Nanobody variants against a STAS/SEC14 domain-containing protein

The target is a STAS/SEC14 domain-containing protein from Alphaproteobacteria.

Target sequence: MQAPAQTIQIDHAHKLVEVRLSGFFTAEDAAWTGEELRASILALGTAAGEHVTLYDATDLSIAPNETVEAVKSMFANPQVRPLWARKVAIVSRSALGRMQLQRLREARGDIEIFDDRDAAMAWLLAA

Starting nanobody, numbered sequentially rather than by an antibody scheme: QLQLVETGGGLVKPGGSLRLSCVVSGFFFYYFRYAWVRQAPGKELEWVSSIRQFGGEIYYEDSVKGRFTISTDNAKNTLYLQMSSLKPEDTAVYYCARVERRGGIDTFAHWGQGTQVTVSS

In silico complex, binder last:
Amino acid sequence: MQAPAQTIQIDHAHKLVEVRLSGFFTAEDAAWTGEELRASILALGTAAGEHVTLYDATDLSIAPNETVEAVKSMFANPQVRPLWARKVAIVSRSALGRMQLQRLREARGDIEIFDDRDAAMAWLLAA
Amino acid sequence: QLQLVETGGGLVKPGGSLRLSCVVSGFFFYYFRYAWVRQAPGKELEWVSSIRQFGGEIYYEDSVKGRFTISTDNAKNTLYLQMSSLKPEDTAVYYCARVERRGGIDTFAHWGQGTQVTVSS
Repeated sequence: MQAPAQTIQIDHAHKLVEVRLSGFFTAEDAAWTGEELRASILALGTAAGEHVTLYDATDLSIAPNETVEAVKSMFANPQVRPLWARKVAIVSRSALGRMQLQRLREARGDIEIFDDRDAAMAWLLAA
Repeated sequence: QLQLVETGGGLVKPGGSLRLSCVVSGFFFYYFRYAWVRQAPGKELEWVSSIRQFGGEIYYEDSVKGRFTISTDNAKNTLYLQMSSLKPEDTAVYYCARVERRGGIDTFAHWGQGTQVTVSS
């Protein structure tokens, strides 16, 4: 199994948080990534909540069901509600990956799933 | 941003009890693993107990089994160690730590400042 990895990049000009994910994630790996992401959002100061987030999950492996349920719980966590992005896009190339990611909409119905990064970016940056 | 703060140490007679608390400031407390470790004067760090709530796993070092109980309060982001039947050899500084497993490797990347437990007549 490929080791889990994440990178987080901030485009301050567009108030854009870009999270690239790859490999196989356990629930603990997802919590680690979630914590790092929220720390990055807090560092935006007043831009937090006004930002948009792109999750590039192109290289993300299919996760166990328990990881998906944990991520849903993390998205719905009341402690992070003030840090919610204005828009969230997730990019995944495989149909099976997108089907799994659709389950996250049960926690945040405003998540949009894309198979194309340019389409996701255009949607995120639109007014 | 992550901080772990231990409290509840003190001086107690043999056979006595104490409850240690560790308040964790961070997100997703339920999904991380936590441990209590201790260090007696002049000795190496010793693992005491650990908990992984996600998965229901609790472990104890042999010498504390039946005397110590690890627990959590998720609403307060707090880890506890209930110590009873205390012995002089339990005298140590007790630390709480978050155990982080990435790629099958455990590390104790974050610690509290510690709280002193002294068991003496």

All structures and outcomes below are computational predictions, judged at the binding interface, and none is measured.

1. The first mutant of the binder is Phe27→Val/Arg102→His. Phe27 (CDR1) lies against target Arg38, Gln79 and Val80, while Arg102 (CDR3) hydrogen-bonds to target Gln6, pairs with Asp29 and touches Trp32. When these edits are modeled, the complex is greatly destabilized. No reliable binding arrangement emerges. Valine may be too short to replace the ring, although the two effects cannot be separated. The starting design remains the baseline.

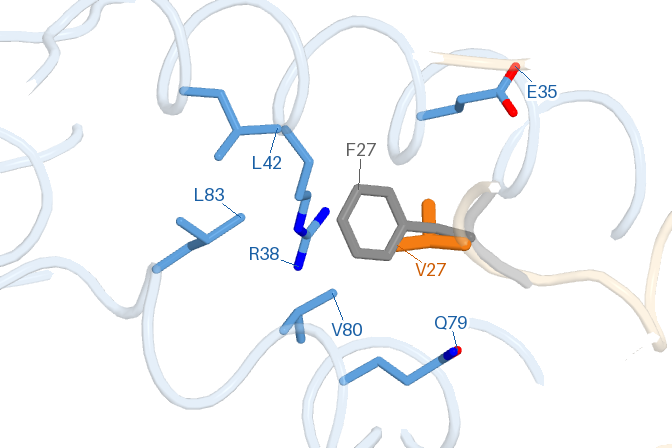
Phe27→Val is overlaid on the baseline pose near target Arg38, Gln79 and Val80, with the old side chain gray, the new one orange and target residues blue. Dashes in these pictures mark polar contacts in a single prediction; a bond that most other predictions lack is treated as absent in the text.

2. In Phe54→His/Phe108→Ile, the original Phe54 (CDR2) contacts target Ala27 and Glu66, and Phe108 (CDR3) has no persistent target partner. With these edits, predicted affinity rises. His54 retains the Glu66 contact, and Ile108 stays out of the interface. Elsewhere, the binder's Phe27 backbone gains a hydrogen bond to target Glu35 and its Tyr31 settles against target Ser73, while its Glu100 and Arg102 ease away from target Trp32. A smaller, polar ring may suit the acidic Glu66, but either edit could be responsible. This mutant becomes the baseline.

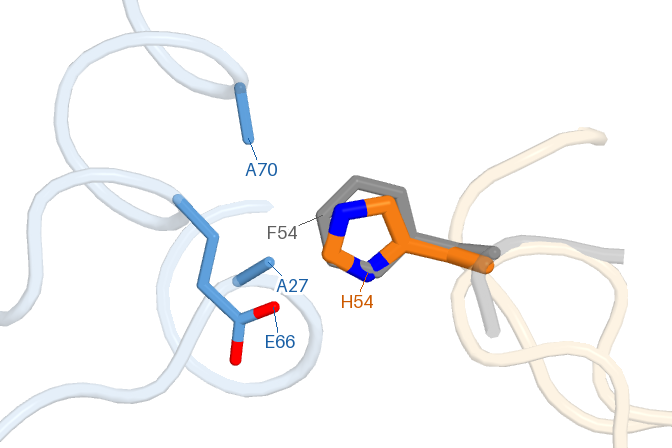
Phe54→His is shown with target Ala27, Glu66 and Ala70.

3. Phe28→Arg/Tyr31→Asp alters CDR1, where Phe28 nestles among target Gly34, Glu35, Arg38, Met74, Asn77 and Val80, and Tyr31 covers target Ala70, Ser73 and Met74. If the binder undergoes these edits, the complex is expected to form far less readily. The mutant cannot be placed with confidence, plausibly because charges are costly to bury against this partly nonpolar helical surface.

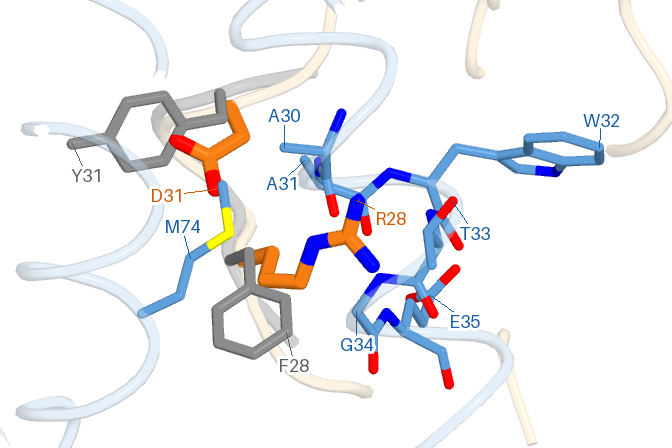
Phe28→Arg/Tyr31→Asp is overlaid on the baseline pose near target Gly34, Glu35 and Met74.

4. Arg33→Tyr/Arg98→Gly replaces Arg33 (CDR1), which forms a salt bridge with target Glu28, and Arg98 (CDR3), which forms one with target Glu35. If these edits are made, the binder is predicted to bind far worse. Its position becomes uncertain. Leaving both glutamates without these partners is a likely cause, and glycine may also loosen CDR3.

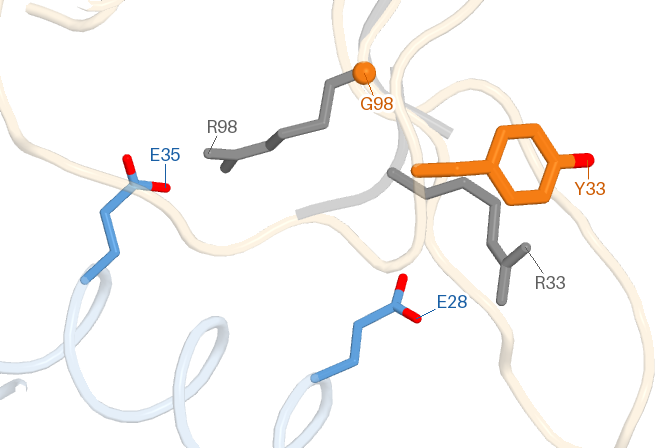
Arg33→Tyr/Arg98→Gly is overlaid on the baseline pose beside target Glu28 and Glu35.

5. Phe28→Gly/Tyr31→Val exchanges the CDR1 rings that share target Met74 for small, uncharged residues. By the model's reckoning, this mutant is a much weaker binder than the baseline. No dependable pose is found. Since no charge is introduced here, the loss of aromatic surface may explain both this result and that of mutant 3.

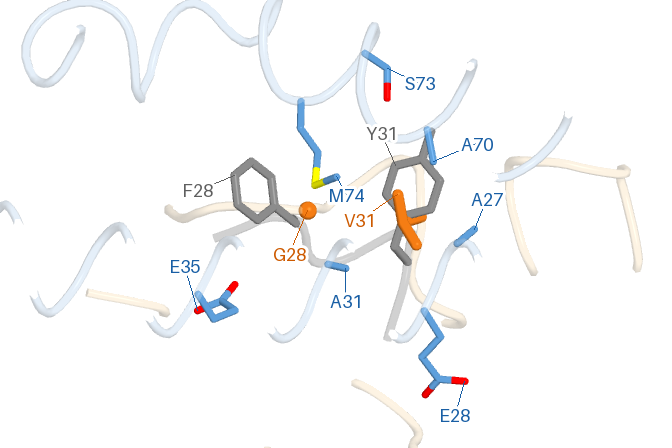
Phe28→Gly/Tyr31→Val is shown with target Glu35, Ala70, Ser73 and Met74.

6. In Phe27→Arg/Arg101→Gly, the original Phe27 rests on target Arg38, Leu42, Gln79 and Val80, with its backbone bonded to Glu35, and Arg101 (CDR3) only grazes target Glu28. Assuming the binder acquires these edits, the modeled complex is much less stable. Its geometry is unresolved. An arginine at binder position 27 may be repelled by target Arg38 and fit poorly among the nonpolar neighbors.

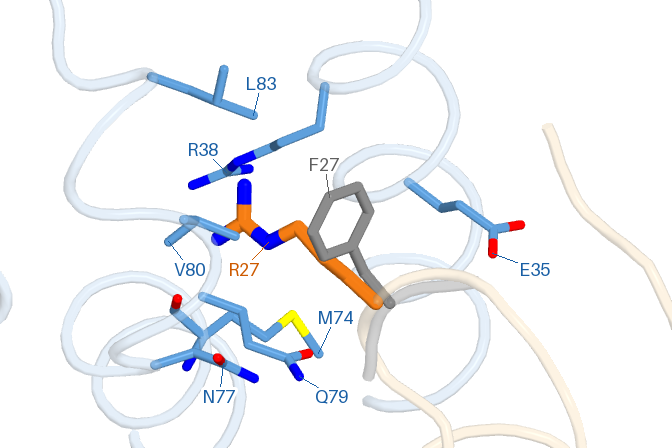
Phe27→Arg is overlaid on the baseline pose near target Arg38, Gln79 and Val80.

7. Arg33→Ile/Glu100→Arg changes the binder arginine paired with target Glu28 and a CDR3 glutamate that lightly brushes target Glu28 and Trp32. When these edits are modeled, the complex is stabilized. Ile33 still touches Glu28, and Arg100 lies against Trp32. Binder Arg52 takes over the salt bridge to Glu28, although the Phe27 backbone hydrogen bond is lost. Reversing the charge at position 100 probably suits this acidic region, while Arg52 may compensate for Arg33. Both edits enter the baseline.

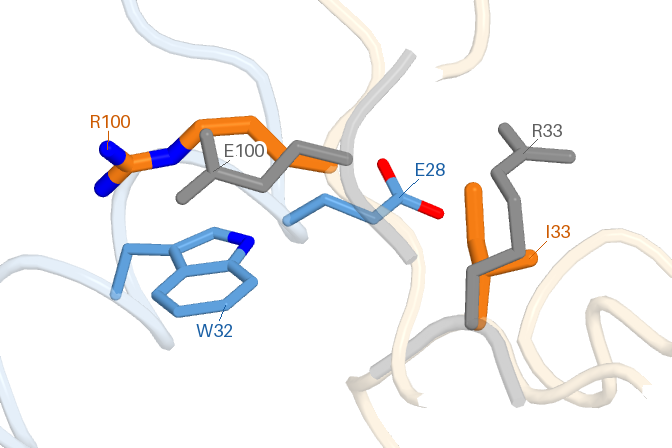
Arg33→Ile/Glu100→Arg is shown with target Glu28 and Trp32.

8. Arg98→Phe/His110→Trp affects CDR3 residues that both contact target Trp32, with Arg98 also bridging to target Glu35. With these edits, computed affinity falls. Both new rings meet Trp32, binder Leu2 reaches target Trp32 and Glu35, and the Phe27 backbone bond returns. However, the salt bridge disappears and binder Phe28 loses target Arg38. Added nonpolar contact apparently does not repay the lost charge pair.

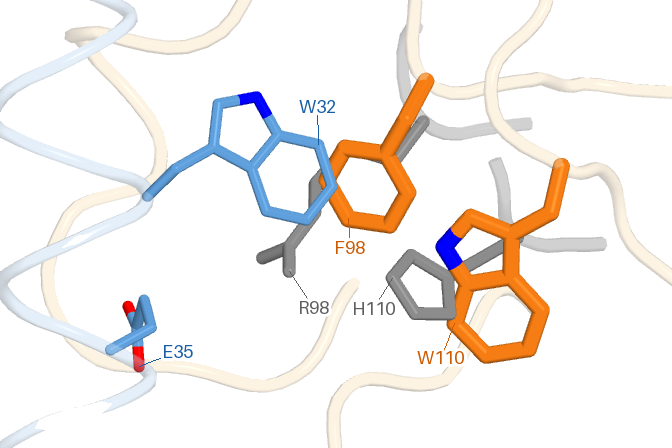
Arg98→Phe/His110→Trp is shown with target Trp32 and Glu35.

9. In His54→Gly/Val99→Ala, the baseline's His54 touches target Ala27 and Glu66, and its Val99 (CDR3) makes marginal contact with target Trp32. If the binder undergoes these edits, the complex is predicted to form much less readily. No trustworthy placement results. Position 54 may need a side chain, or Val99 may support the shape of CDR3.

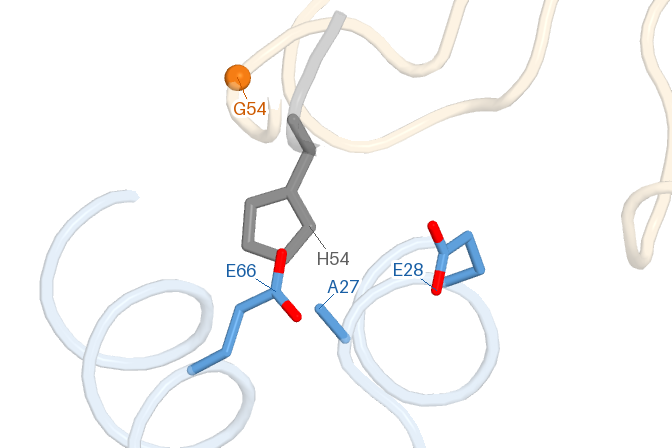
His54→Gly is shown with target Ala27, Glu28 and Glu66.

10. Phe27→Lys/Arg101→Leu replaces the ring seated on target Arg38, Leu42, Gln79 and Val80, along with an arginine that just reaches target Asp29. If these edits are made, the binder is expected to bind far worse. The pose is undetermined. As in mutant 6, a positive charge in place of Phe27 is the likelier culprit, since Arg101 contributes little contact.

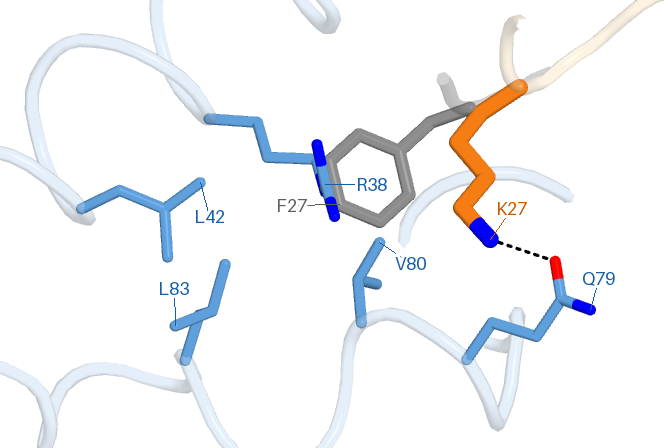
Phe27→Lys is shown with target Arg38, Leu42, Gln79 and Val80.

11. In Phe32→His/Arg102→Lys, the original Phe32 (CDR1) sits on target Ala31, Trp32 and Glu35, while Arg102 now only skims target Pro4 and Asp29. By the model's reckoning, this mutant is a weaker binder than the baseline. His32 keeps Ala31 and Trp32 and hydrogen-bonds to Glu35. Binder Phe27 gains target Glu35 but loses Val80, and binder Phe28 gains target Ala31 but loses Arg38. The new hydrogen bonding seems not to offset a less hydrophobic ring and a shifted CDR1.

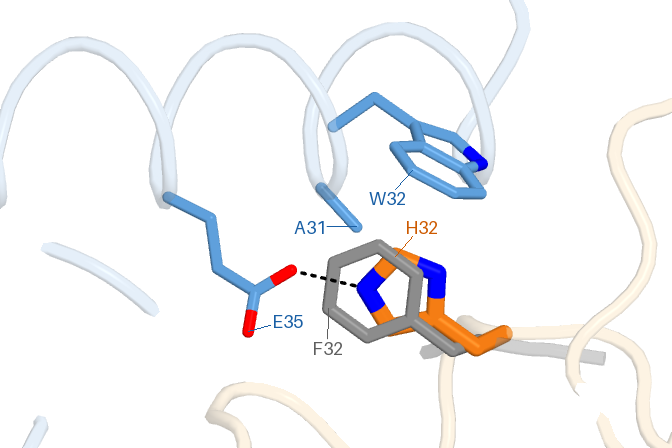
Phe32→His is shown with target Ala31, Trp32 and Glu35.

12. Phe27→Thr/Phe28→Lys changes the adjacent rings that both contact target Arg38 and Val80. Assuming the binder acquires these edits, the predicted complex is far less stable. Thr27 hydrogen-bonds to target Glu35, and Lys28 hydrogen-bonds to target Ser73 and touches Asn77. These polar contacts appear to be a poor substitute for broad aromatic burial.

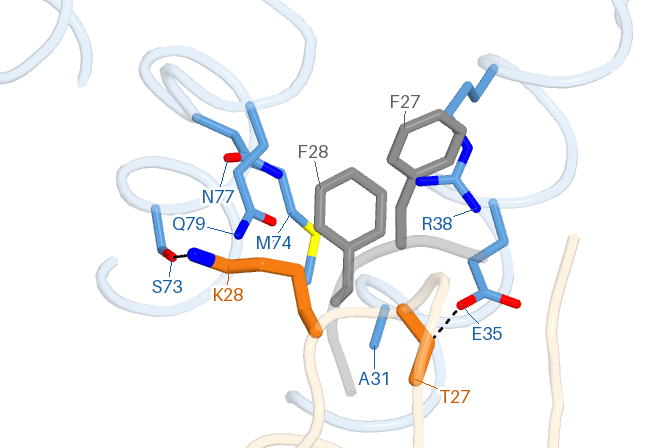
Phe27→Thr/Phe28→Lys is shown with target Glu35, Arg38, Ser73 and Asn77.

13. Arg100→Pro/Arg102→Tyr alters CDR3, where Arg100 leans on target Trp32 and Arg102 faintly contacts target Pro4 and Asp29. When these edits are modeled, the complex is strongly destabilized. Pro100 scarcely reaches Trp32, Tyr102 finds no lasting partner, and binder Ala109 also loses Trp32. Proline may distort the loop that covers this target tryptophan.

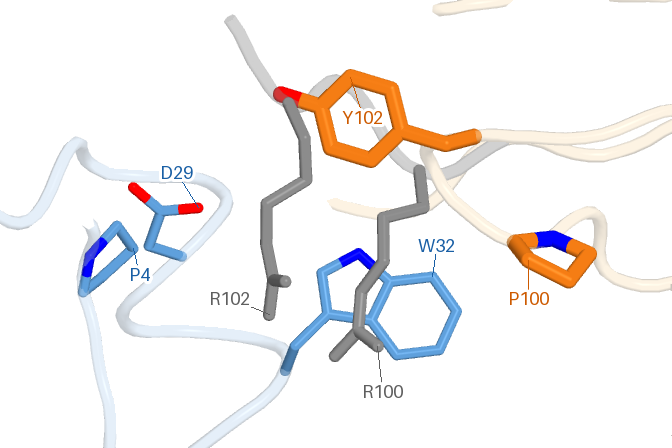
Arg100→Pro/Arg102→Tyr is shown with target Pro4, Asp29 and Trp32.

14. Arg52→Lys/Arg102→Ser replaces Arg52 (CDR2), which forms salt bridges with target Glu28 and Glu66, and the same peripheral Arg102. With these edits, predicted affinity stays about where it was. Neither new residue holds a target contact, while binder Tyr31 gains target Ala27. The contacts do not readily explain why losing the bridges costs so little, though exposed charge pairs often add little net stability. The baseline is unchanged.

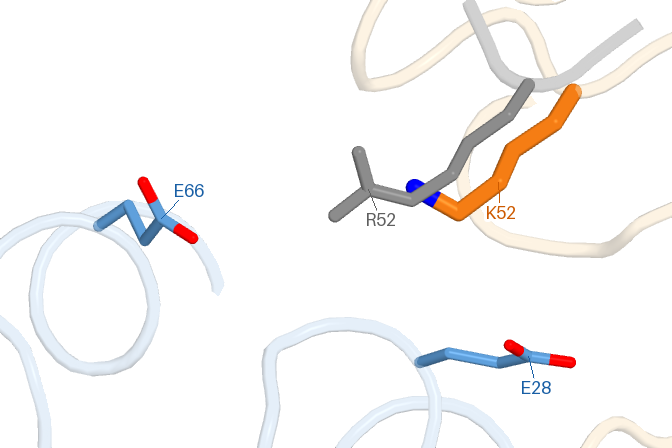
Arg52→Lys is shown with target Glu28 and Glu66.

15. In Ile33→Lys/His54→Leu, the baseline's Ile33 contacts target Glu28, and its His54 contacts target Ala27 and Glu66. If the binder undergoes these edits, the complex is expected to form more readily. Lys33 only brushes Glu28, and Leu54 rests against Glu66. Binder Tyr31 trades target Ser73 for Ala31, and binder Arg52 lies less closely on target Glu28 but keeps that salt bridge. The contacts offer no clear explanation, although extra positive charge near an acidic surface may help. Both edits are kept.

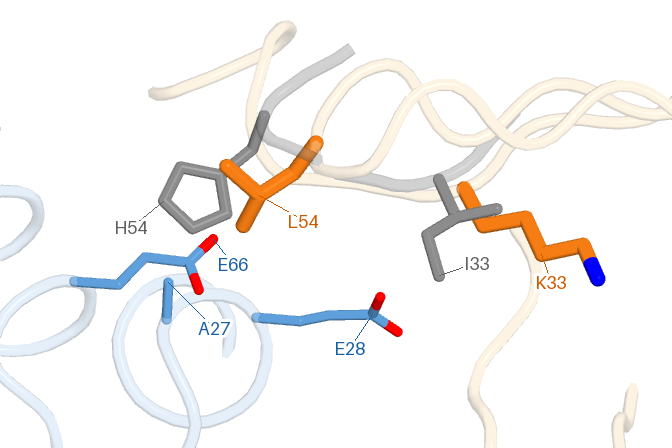
Ile33→Lys/His54→Leu is shown with target Ala27, Glu28 and Glu66.

Mutant 15 is the best design overall and is predicted to bind far better than the start, from which it differs by Arg33→Lys/Phe54→Leu/Glu100→Arg/Phe108→Ile.

Final sequence: QLQLVETGGGLVKPGGSLRLSCVVSGFFFYYFKYAWVRQAPGKELEWVSSIRQLGGEIYYEDSVKGRFTISTDNAKNTLYLQMSSLKPEDTAVYYCARVRRRGGIDTIAHWGQGTQVTVSS

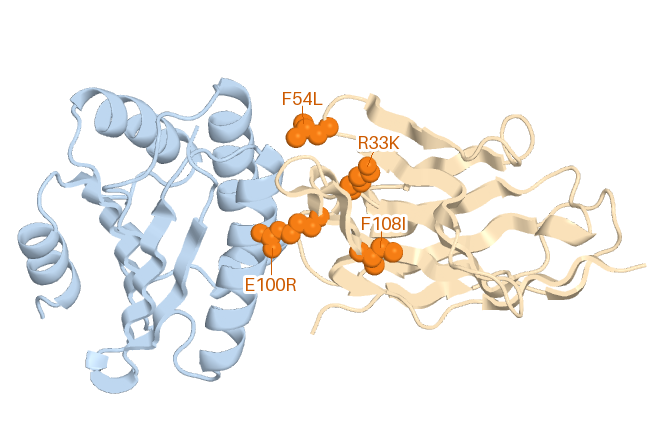
The final complex is shown with the target pale blue, the binder pale orange and the side chains that differ from the start as orange spheres.

Because every mutant combines edits, preferences at single positions are inferences. The predictions favor a binder with an aromatic CDR1 spread across the target's helices: Phe27 and Phe28 around target Arg38 and Val80, Tyr31 over target Ala70 and Met74, and Phe32 on target Ala31 and Trp32. In CDR3, they favor Arg98 paired with target Glu35, and Arg100, Ala109 and His110 gathered around target Trp32. Binder position 54 does well with a medium-sized side chain such as leucine, position 33 accepts isoleucine or lysine, and Arg52 and Arg102 appear replaceable. The predictions disfavor small, polar or charged substitutes for the CDR1 aromatics and loss of the charge at position 98, and probably also glycine at 54 and proline at 100.